User: How can a nanobody grip a helical surface where greasy leucines and a valine lie among charged and polar side chains? The target is the flagellar protein FliT from Psychromonas.

Target sequence: MRDNALQQSYIKQVKLLTGGLQRATEHEDLDQISKYEAVIEKLLTDLAGKEIPPALRLALSKLKVQHEQTSEIITEKLNDVKSALVNLNKSKKRMGAYSQSSITNIIVKA

Starting nanobody: QVQLVESGGGLVQAGGSLRLSCAASGYTDSILLMGWYRQAPGKERELVAGIFISLGDPYYADSVKGRFTISRDNAKNTVYLQMNSLKPEDTAVYYCAAKERGSLPFDYWGQGTQVTVSS

Backbone model:
Amino acid sequence: MRDNALQQSYIKQVKLLTGGLQRATEHEDLDQISKYEAVIEKLLTDLAGKEIPPALRLALSKLKVQHEQTSEIITEKLNDVKSALVNLNKSKKRMGAYSQSSITNIIVKA
Amino acid sequence: QVQLVESGGGLVQAGGSLRLSCAASGYTDSILLMGWYRQAPGKERELVAGIFISLGDPYYADSVKGRFTISRDNAKNTVYLQMNSLKPEDTAVYYCAAKERGSLPFDYWGQGTQVTVSS
């Protein structure tokens, strides 16, 4: 990634999405979590296979930390509704899109 | 294809305000985000602001934070850049850009609009 303007744009995008996911997680707002996760997945797909500059890698590492915190909250809420929603344990795969190896590999490399 | 048309540029005195518009037309359903970049003579292009279309959340370069506001009119496929407290160093050609899902880098660019801030 050689264009400084695009690098700064990605850094701002990642920081914005990290903060948005953090706020959605603090409010336990599953709908907002899902919306931020969907946009984050598209962004990480855009970055797949690219060399990640150090500043962007740092921002992505902070996103990874937030994703882990969000995943814990999602797991706790799923347990709270477990009796009626056994199928939601199967949907951890959908809500845990960040744990797919390709997405996880991008975040871990940051 | 998507076409982007900027408008609203011009000459303004320092401390003044301008509002830029960027109208997107064509096949706009898959636009992920839109943004503004600028390039002053002899300088590299730099980020100004962007907005995620589905989230409505904006982001800004540090140099314009608190002075500029990006927004979107959902009904018109149009984004705006409200530029307040303009400084001579804001003088540049301002470009609208749009990115579709799954494409890198920005897919579409406008032709640019000149903003000139006199001291």

Expert: It has to cover the hydrophobic groups while giving the polar ones suitable partners. The structures and binding effects here all come from computation, not measurement. Numbering runs sequentially along each chain, without an antibody scheme.

The binder's CDR2 residues F52 and L55 cover a patch that includes target L16, L17 and V39. Its framework meets the target's N-terminal stretch, while CDR1 and CDR3 both reach target K42. Each step is compared with the running best, initially this design.

User: If the binder carried L33M, would its binding get stronger?

Expert: No, it is predicted to weaken greatly. L33 in CDR1 rests against target Q13, whereas the methionine variant has no reliable placement on the target. A flexible, unbranched chain may fill that space less well.

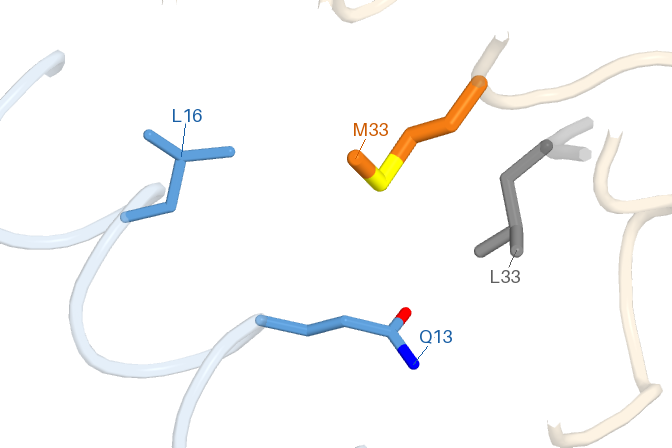
L33M near target Q13 and L16, with the old side chain gray, the new one orange and target residues blue. In every panel, a dashed line is a polar contact in that particular model; the discussion ignores those that don't recur across predictions.

User: After P105A, how well does it bind?

Expert: Probably far less well. P105 in CDR3 touches target L6, and with alanine the docking becomes uncertain. Losing the ring plausibly costs both nonpolar surface and loop stiffness.

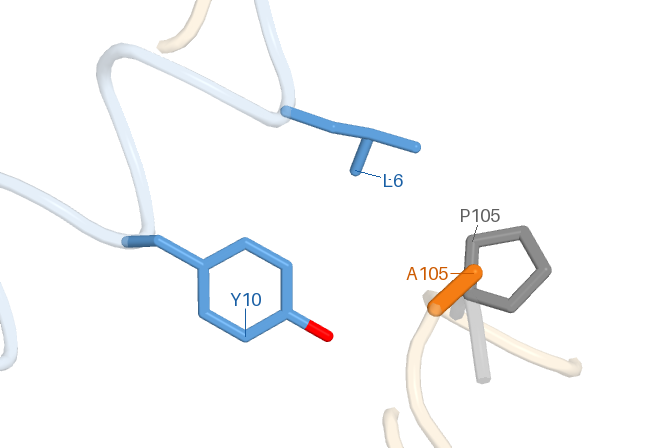
P105A overlaid on the earlier pose, with target L6 and Y10.

User: Consider S103L. Does it raise, lower or preserve binding?

Expert: It lowers predicted binding. Serine and leucine at this CDR3 position both just graze target D46, so the added bulk finds nothing new to hold. The contacts leave the drop unexplained.

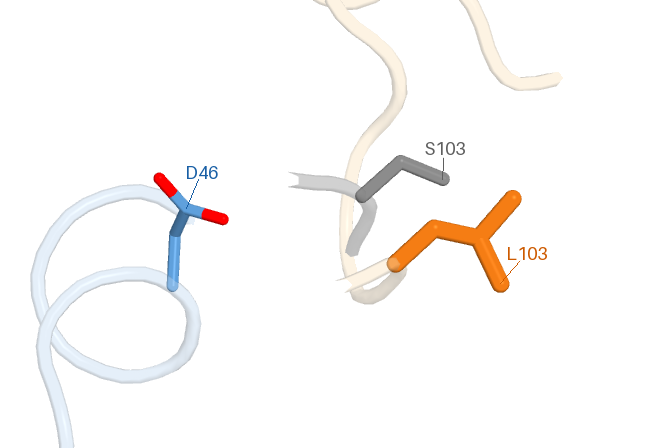
S103L beside target D46.

User: Following R101P, how does the binder compare with the running best?

Expert: It is predicted to bind far better, and becomes the running best. R101 in CDR3 lies against target K42, bringing two positive charges together. Proline keeps the contact without the repulsion, and its ring may also steady the loop.

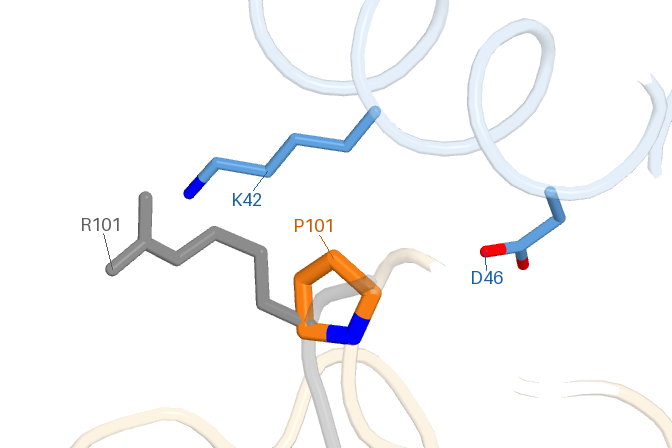
R101P with target K42 and D46.

User: Does adding S103A gain or lose affinity?

Expert: It loses a great deal of predicted affinity. Where serine only brushes target D46, alanine makes a backbone hydrogen bond to it, so the contacts don't account for the loss. Serine's hydroxyl may help shape the loop.

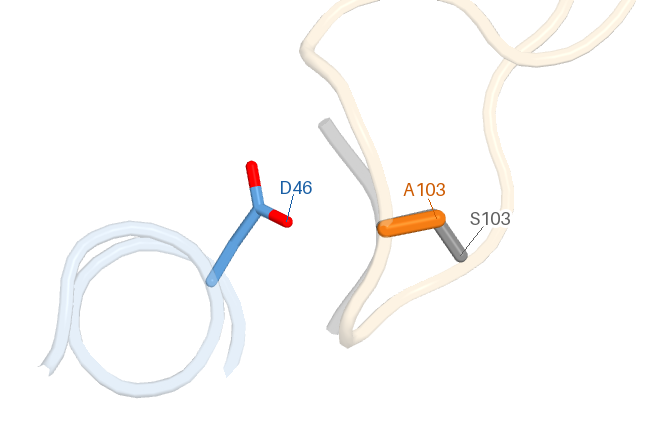
S103A beside target D46.

User: Is the D57N variant worse at binding than the running best?

Expert: Yes, far worse in the prediction, with no dependable bound arrangement. D57 in CDR2 lies against target L16 and Y36 and hydrogen-bonds to that tyrosine. Asparagine is nearly the same size, which suggests that the charge matters, perhaps because a carboxylate accepts hydrogen bonds more strongly.

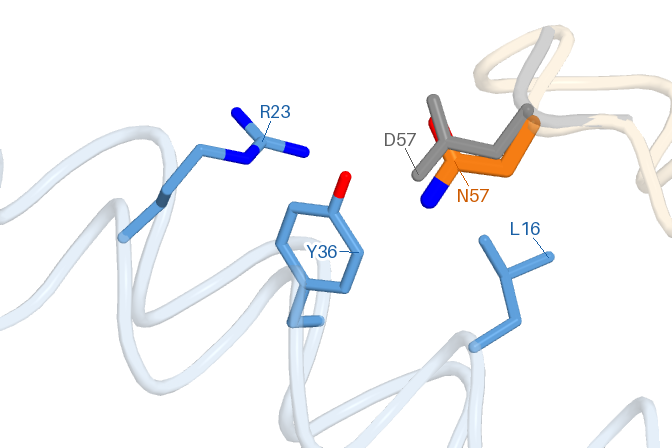
D57N overlaid on the earlier pose, with target L16, R23 and Y36.

User: Would P101I strengthen binding?

Expert: No, it is expected to weaken it sharply. P101 touches target K42, but the isoleucine variant cannot be placed with confidence. Both residues are uncharged, so proline's advantage over arginine probably involves backbone shape as well as relief from repulsion.

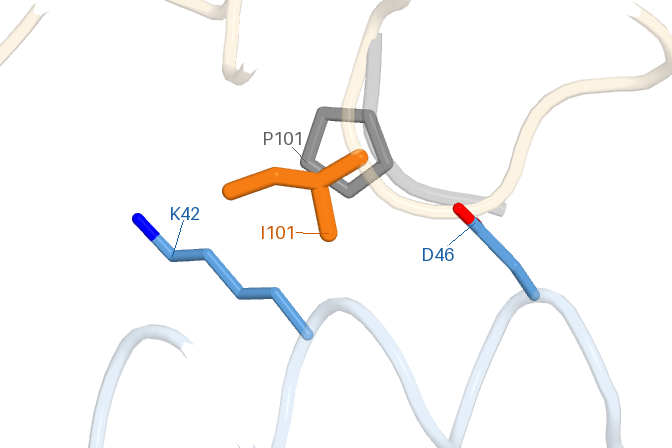
P101I overlaid on the earlier pose, with target K42 and D46.

User: How well does it bind after S103L, now alongside P101?

Expert: Probably far less well. Serine's glancing contact with target D46 gives way to an unresolved binding mode. Leucine fares poorly with either residue at 101, and alanine does too alongside proline, hinting that this position suits a small polar group.

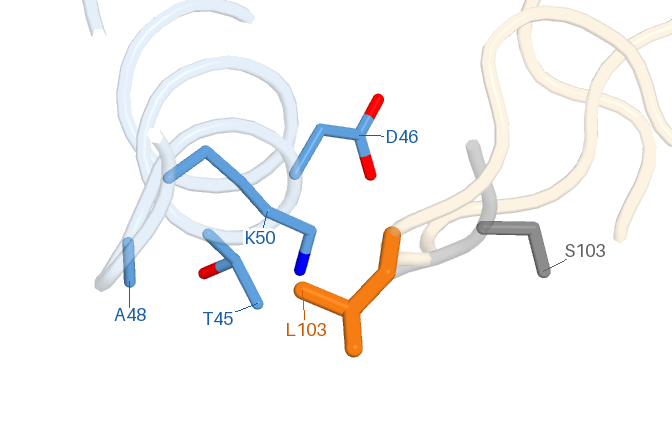
S103L overlaid on the earlier pose, with target T45, D46, A48 and K50.

User: What does G102E do to binding?

Expert: It lowers predicted binding steeply. G102 in CDR3 hydrogen-bonds through its backbone to target D46, and the glutamate variant has no convincing pose. Placing one carboxylate beside another is a likely cause.

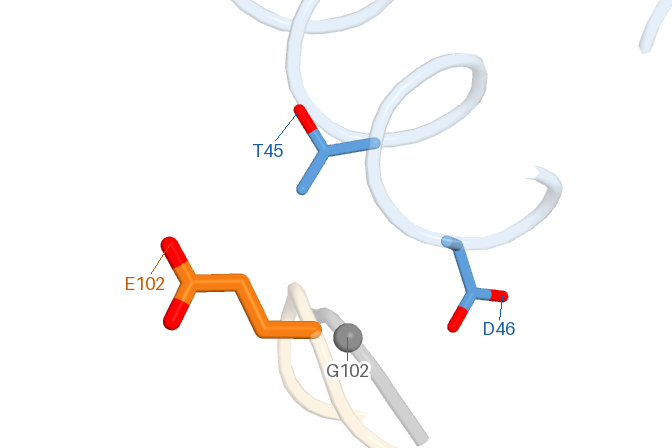
G102E near target T45 and D46.

User: How does L32N compare with the running best?

Expert: It is modelled to bind much worse. L32 in CDR1 leans on target K42, while asparagine leaves the complex poorly defined. Lysine has a long hydrocarbon stem, which a short polar amide probably covers less well than leucine does.

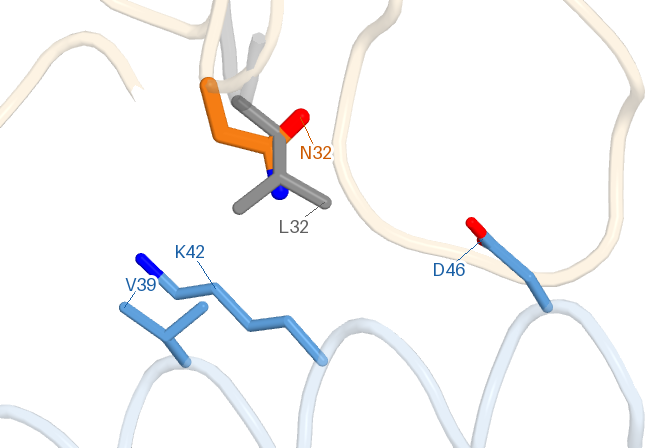
L32N overlaid on the earlier pose, with target V39, K42 and D46.

User: Does F52T gain or lose affinity?

Expert: It loses heavily in computed affinity, and no trustworthy pose emerges. The binder's F52 spans target Q13, L16, L17 and V39. Small, partly polar threonine would presumably leave much of this largely hydrophobic patch uncovered.

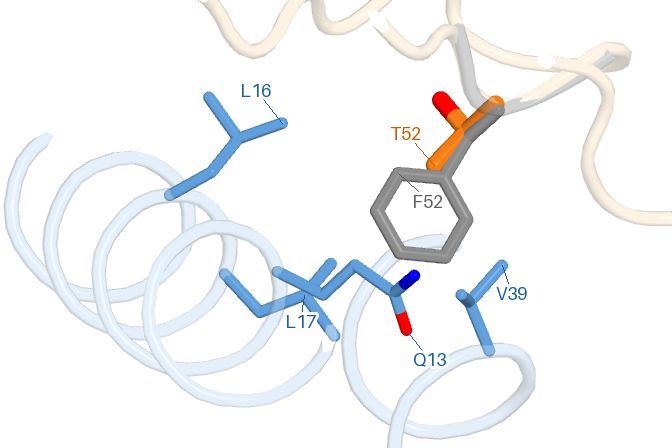
F52T overlaid on the earlier pose, with target Q13, L16, L17 and V39.

User: Is F52I worse than the running best?

Expert: Yes, it is predicted to be much worse, again without a secure placement. Isoleucine is hydrophobic, so that property alone seems insufficient. Reaching all four target residues appears to take the breadth of the flat ring.

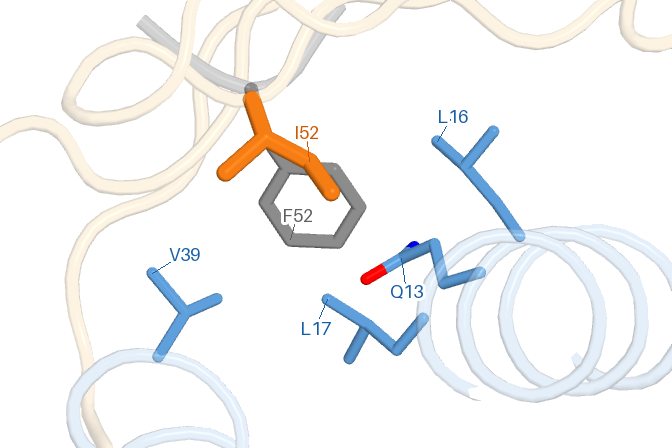
F52I among target Q13, L16, L17 and V39.

User: With L55H, would binding get stronger?

Expert: No, the prediction is a large weakening. The binder's L55 nestles against target K35, Y36 and V39, and with histidine the fit is uncertain. A lysine stem, an aromatic ring and a valine offer nonpolar surface that likely suits leucine better than polar imidazole.

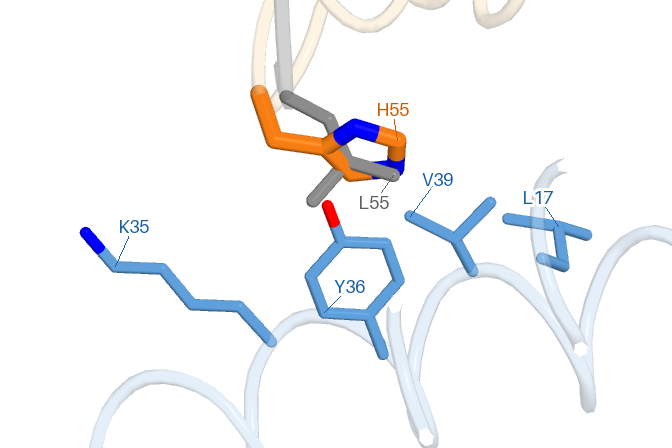
L55H overlaid on the earlier pose, with target L17, K35, Y36 and V39.

User: After G102P, how well does it bind?

Expert: Probably much less well, and no clear pose is found. Proline lacks a backbone NH and restricts the chain's angles. Either could disrupt the arrangement in which glycine hydrogen-bonds to target D46.

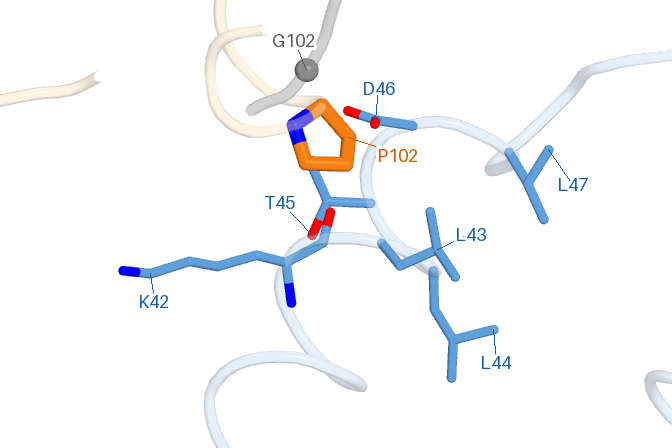
G102P overlaid on the earlier pose, with target residues K42 through L47.

User: Does Y59T raise, lower or preserve binding?

Expert: It lowers predicted binding greatly. Y59 in CDR2 lies along target K12, Q13 and L16 and hydrogen-bonds to Q13, whereas the threonine variant has no settled placement. Threonine keeps a hydroxyl but probably lacks the reach and surface for both jobs.

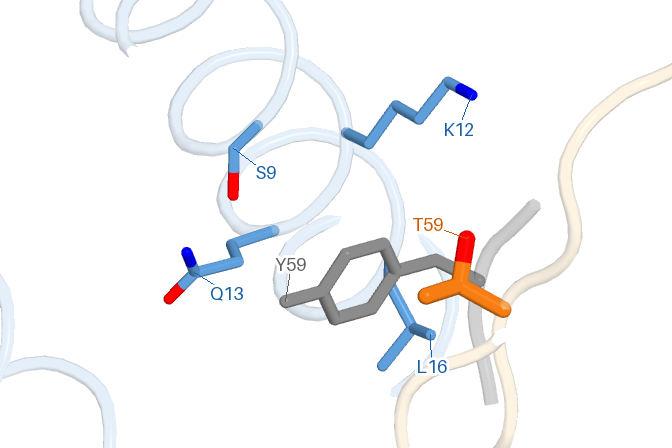
Y59T with target S9, K12, Q13 and L16.

User: Following G102R, how does the binder compare?

Expert: It is predicted to bind comparably, and the running best stays. Glycine's backbone bond to target D46 goes, arginine makes no lasting contact, and binder K99 comes near the like-charged target K50. These contacts don't explain the tolerance, though a positive side chain may suit the neighborhood of D46 better than glutamate. Glycine itself appears dispensable.

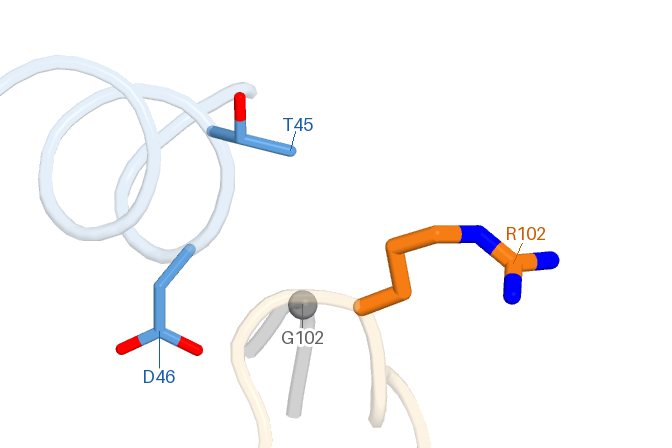
G102R near target T45 and D46.

User: Does L33P gain or lose affinity?

Expert: It loses predicted affinity. Leucine's contact with target Q13 disappears, proline finds no steady partner, and the binder docks differently. Together with the methionine result, this suggests that leucine's shape helps support the original arrangement.

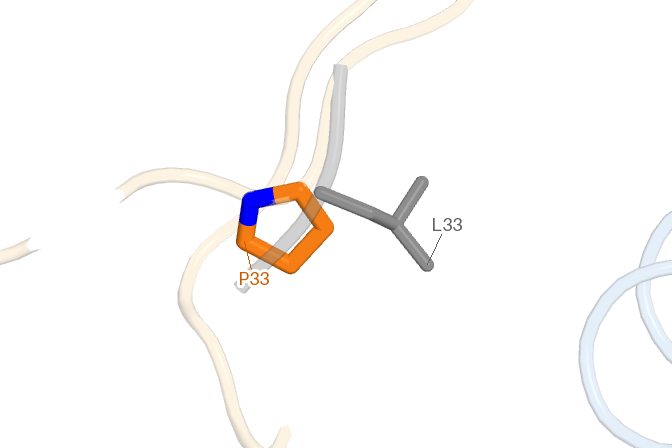
L33P, with the old binder overlaid on the new pose and no target residue close enough to draw.

User: Is L55D worse than the running best?

Expert: Yes, far worse by prediction, with no credible pose. Aspartate might in principle pair with target K35, but it gives up leucine's nonpolar contact with K35, Y36 and V39. As with histidine, burying a polar group here seems costly.

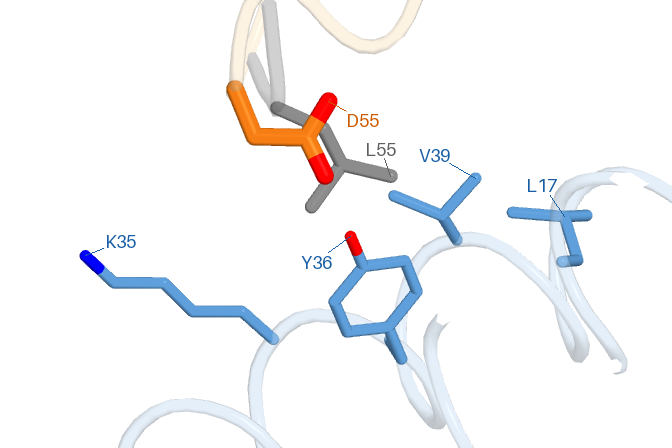
L55D overlaid on the earlier pose, with target L17, K35, Y36 and V39.

User: If the binder carried L32W, would its binding get stronger?

Expert: Yes, it is predicted to strengthen, and this becomes the running best. Leucine touches only target K42, while tryptophan spreads over V39, K42, L43 and D46. Binder Y59 also regains a hydrogen bond to target S9, although P101 loses its contact with K42 and G102 its bond to D46. The broad indole surface plausibly outweighs those losses.

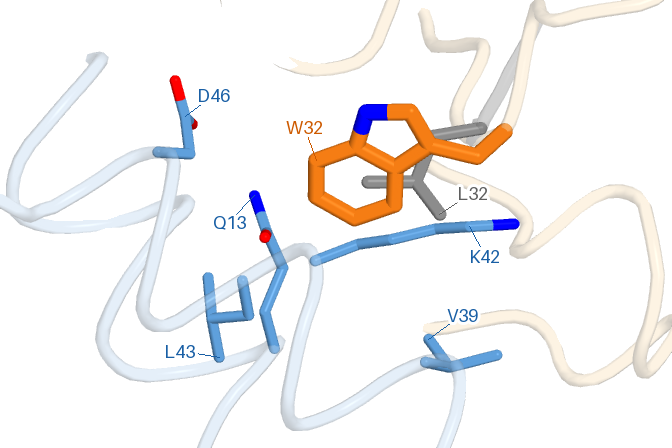
L32W with target Q13, V39, K42, L43 and D46.

User: Which design is best overall, and what does this target want?

Expert: The best carries L32W/R101P. It is predicted to bind far better than the start, with a confidently modelled interface.

Final sequence: QVQLVESGGGLVQAGGSLRLSCAASGYTDSIWLMGWYRQAPGKERELVAGIFISLGDPYYADSVKGRFTISRDNAKNTVYLQMNSLKPEDTAVYYCAAKEPGSLPFDYWGQGTQVTVSS

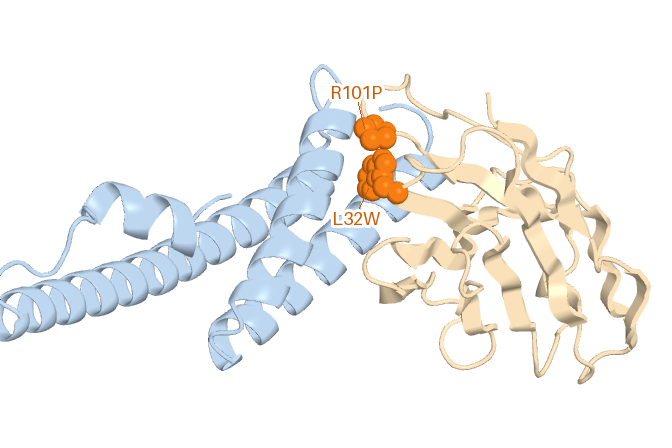
The whole final complex, with the target pale blue, the binder pale orange and the side chains that differ from the start as orange spheres.

The predictions favor broad nonpolar coverage of the target's helices: binder W32 over V39, K42 and L43, F52 over L16, L17 and V39, and L55 against K35, Y36 and V39. Beside these, they favor an aspartate at binder 57 to bond with target Y36, and a tyrosine at 59 to combine packing with bonds to target S9 and Q13.

Binder Y37 bonds to target S9, binder D62 and K99 form salt bridges with target K12 and D46, and binder F106 covers target L6, though no substitution tests these. In the loops, the predictions favor keeping L33, P101, S103 and P105, perhaps as much for shape as for contact. They disfavor smaller or more polar residues at binder 32, 52 and 55, arginine or isoleucine at 101 near target K42, and glutamate or proline at 102 beside target D46.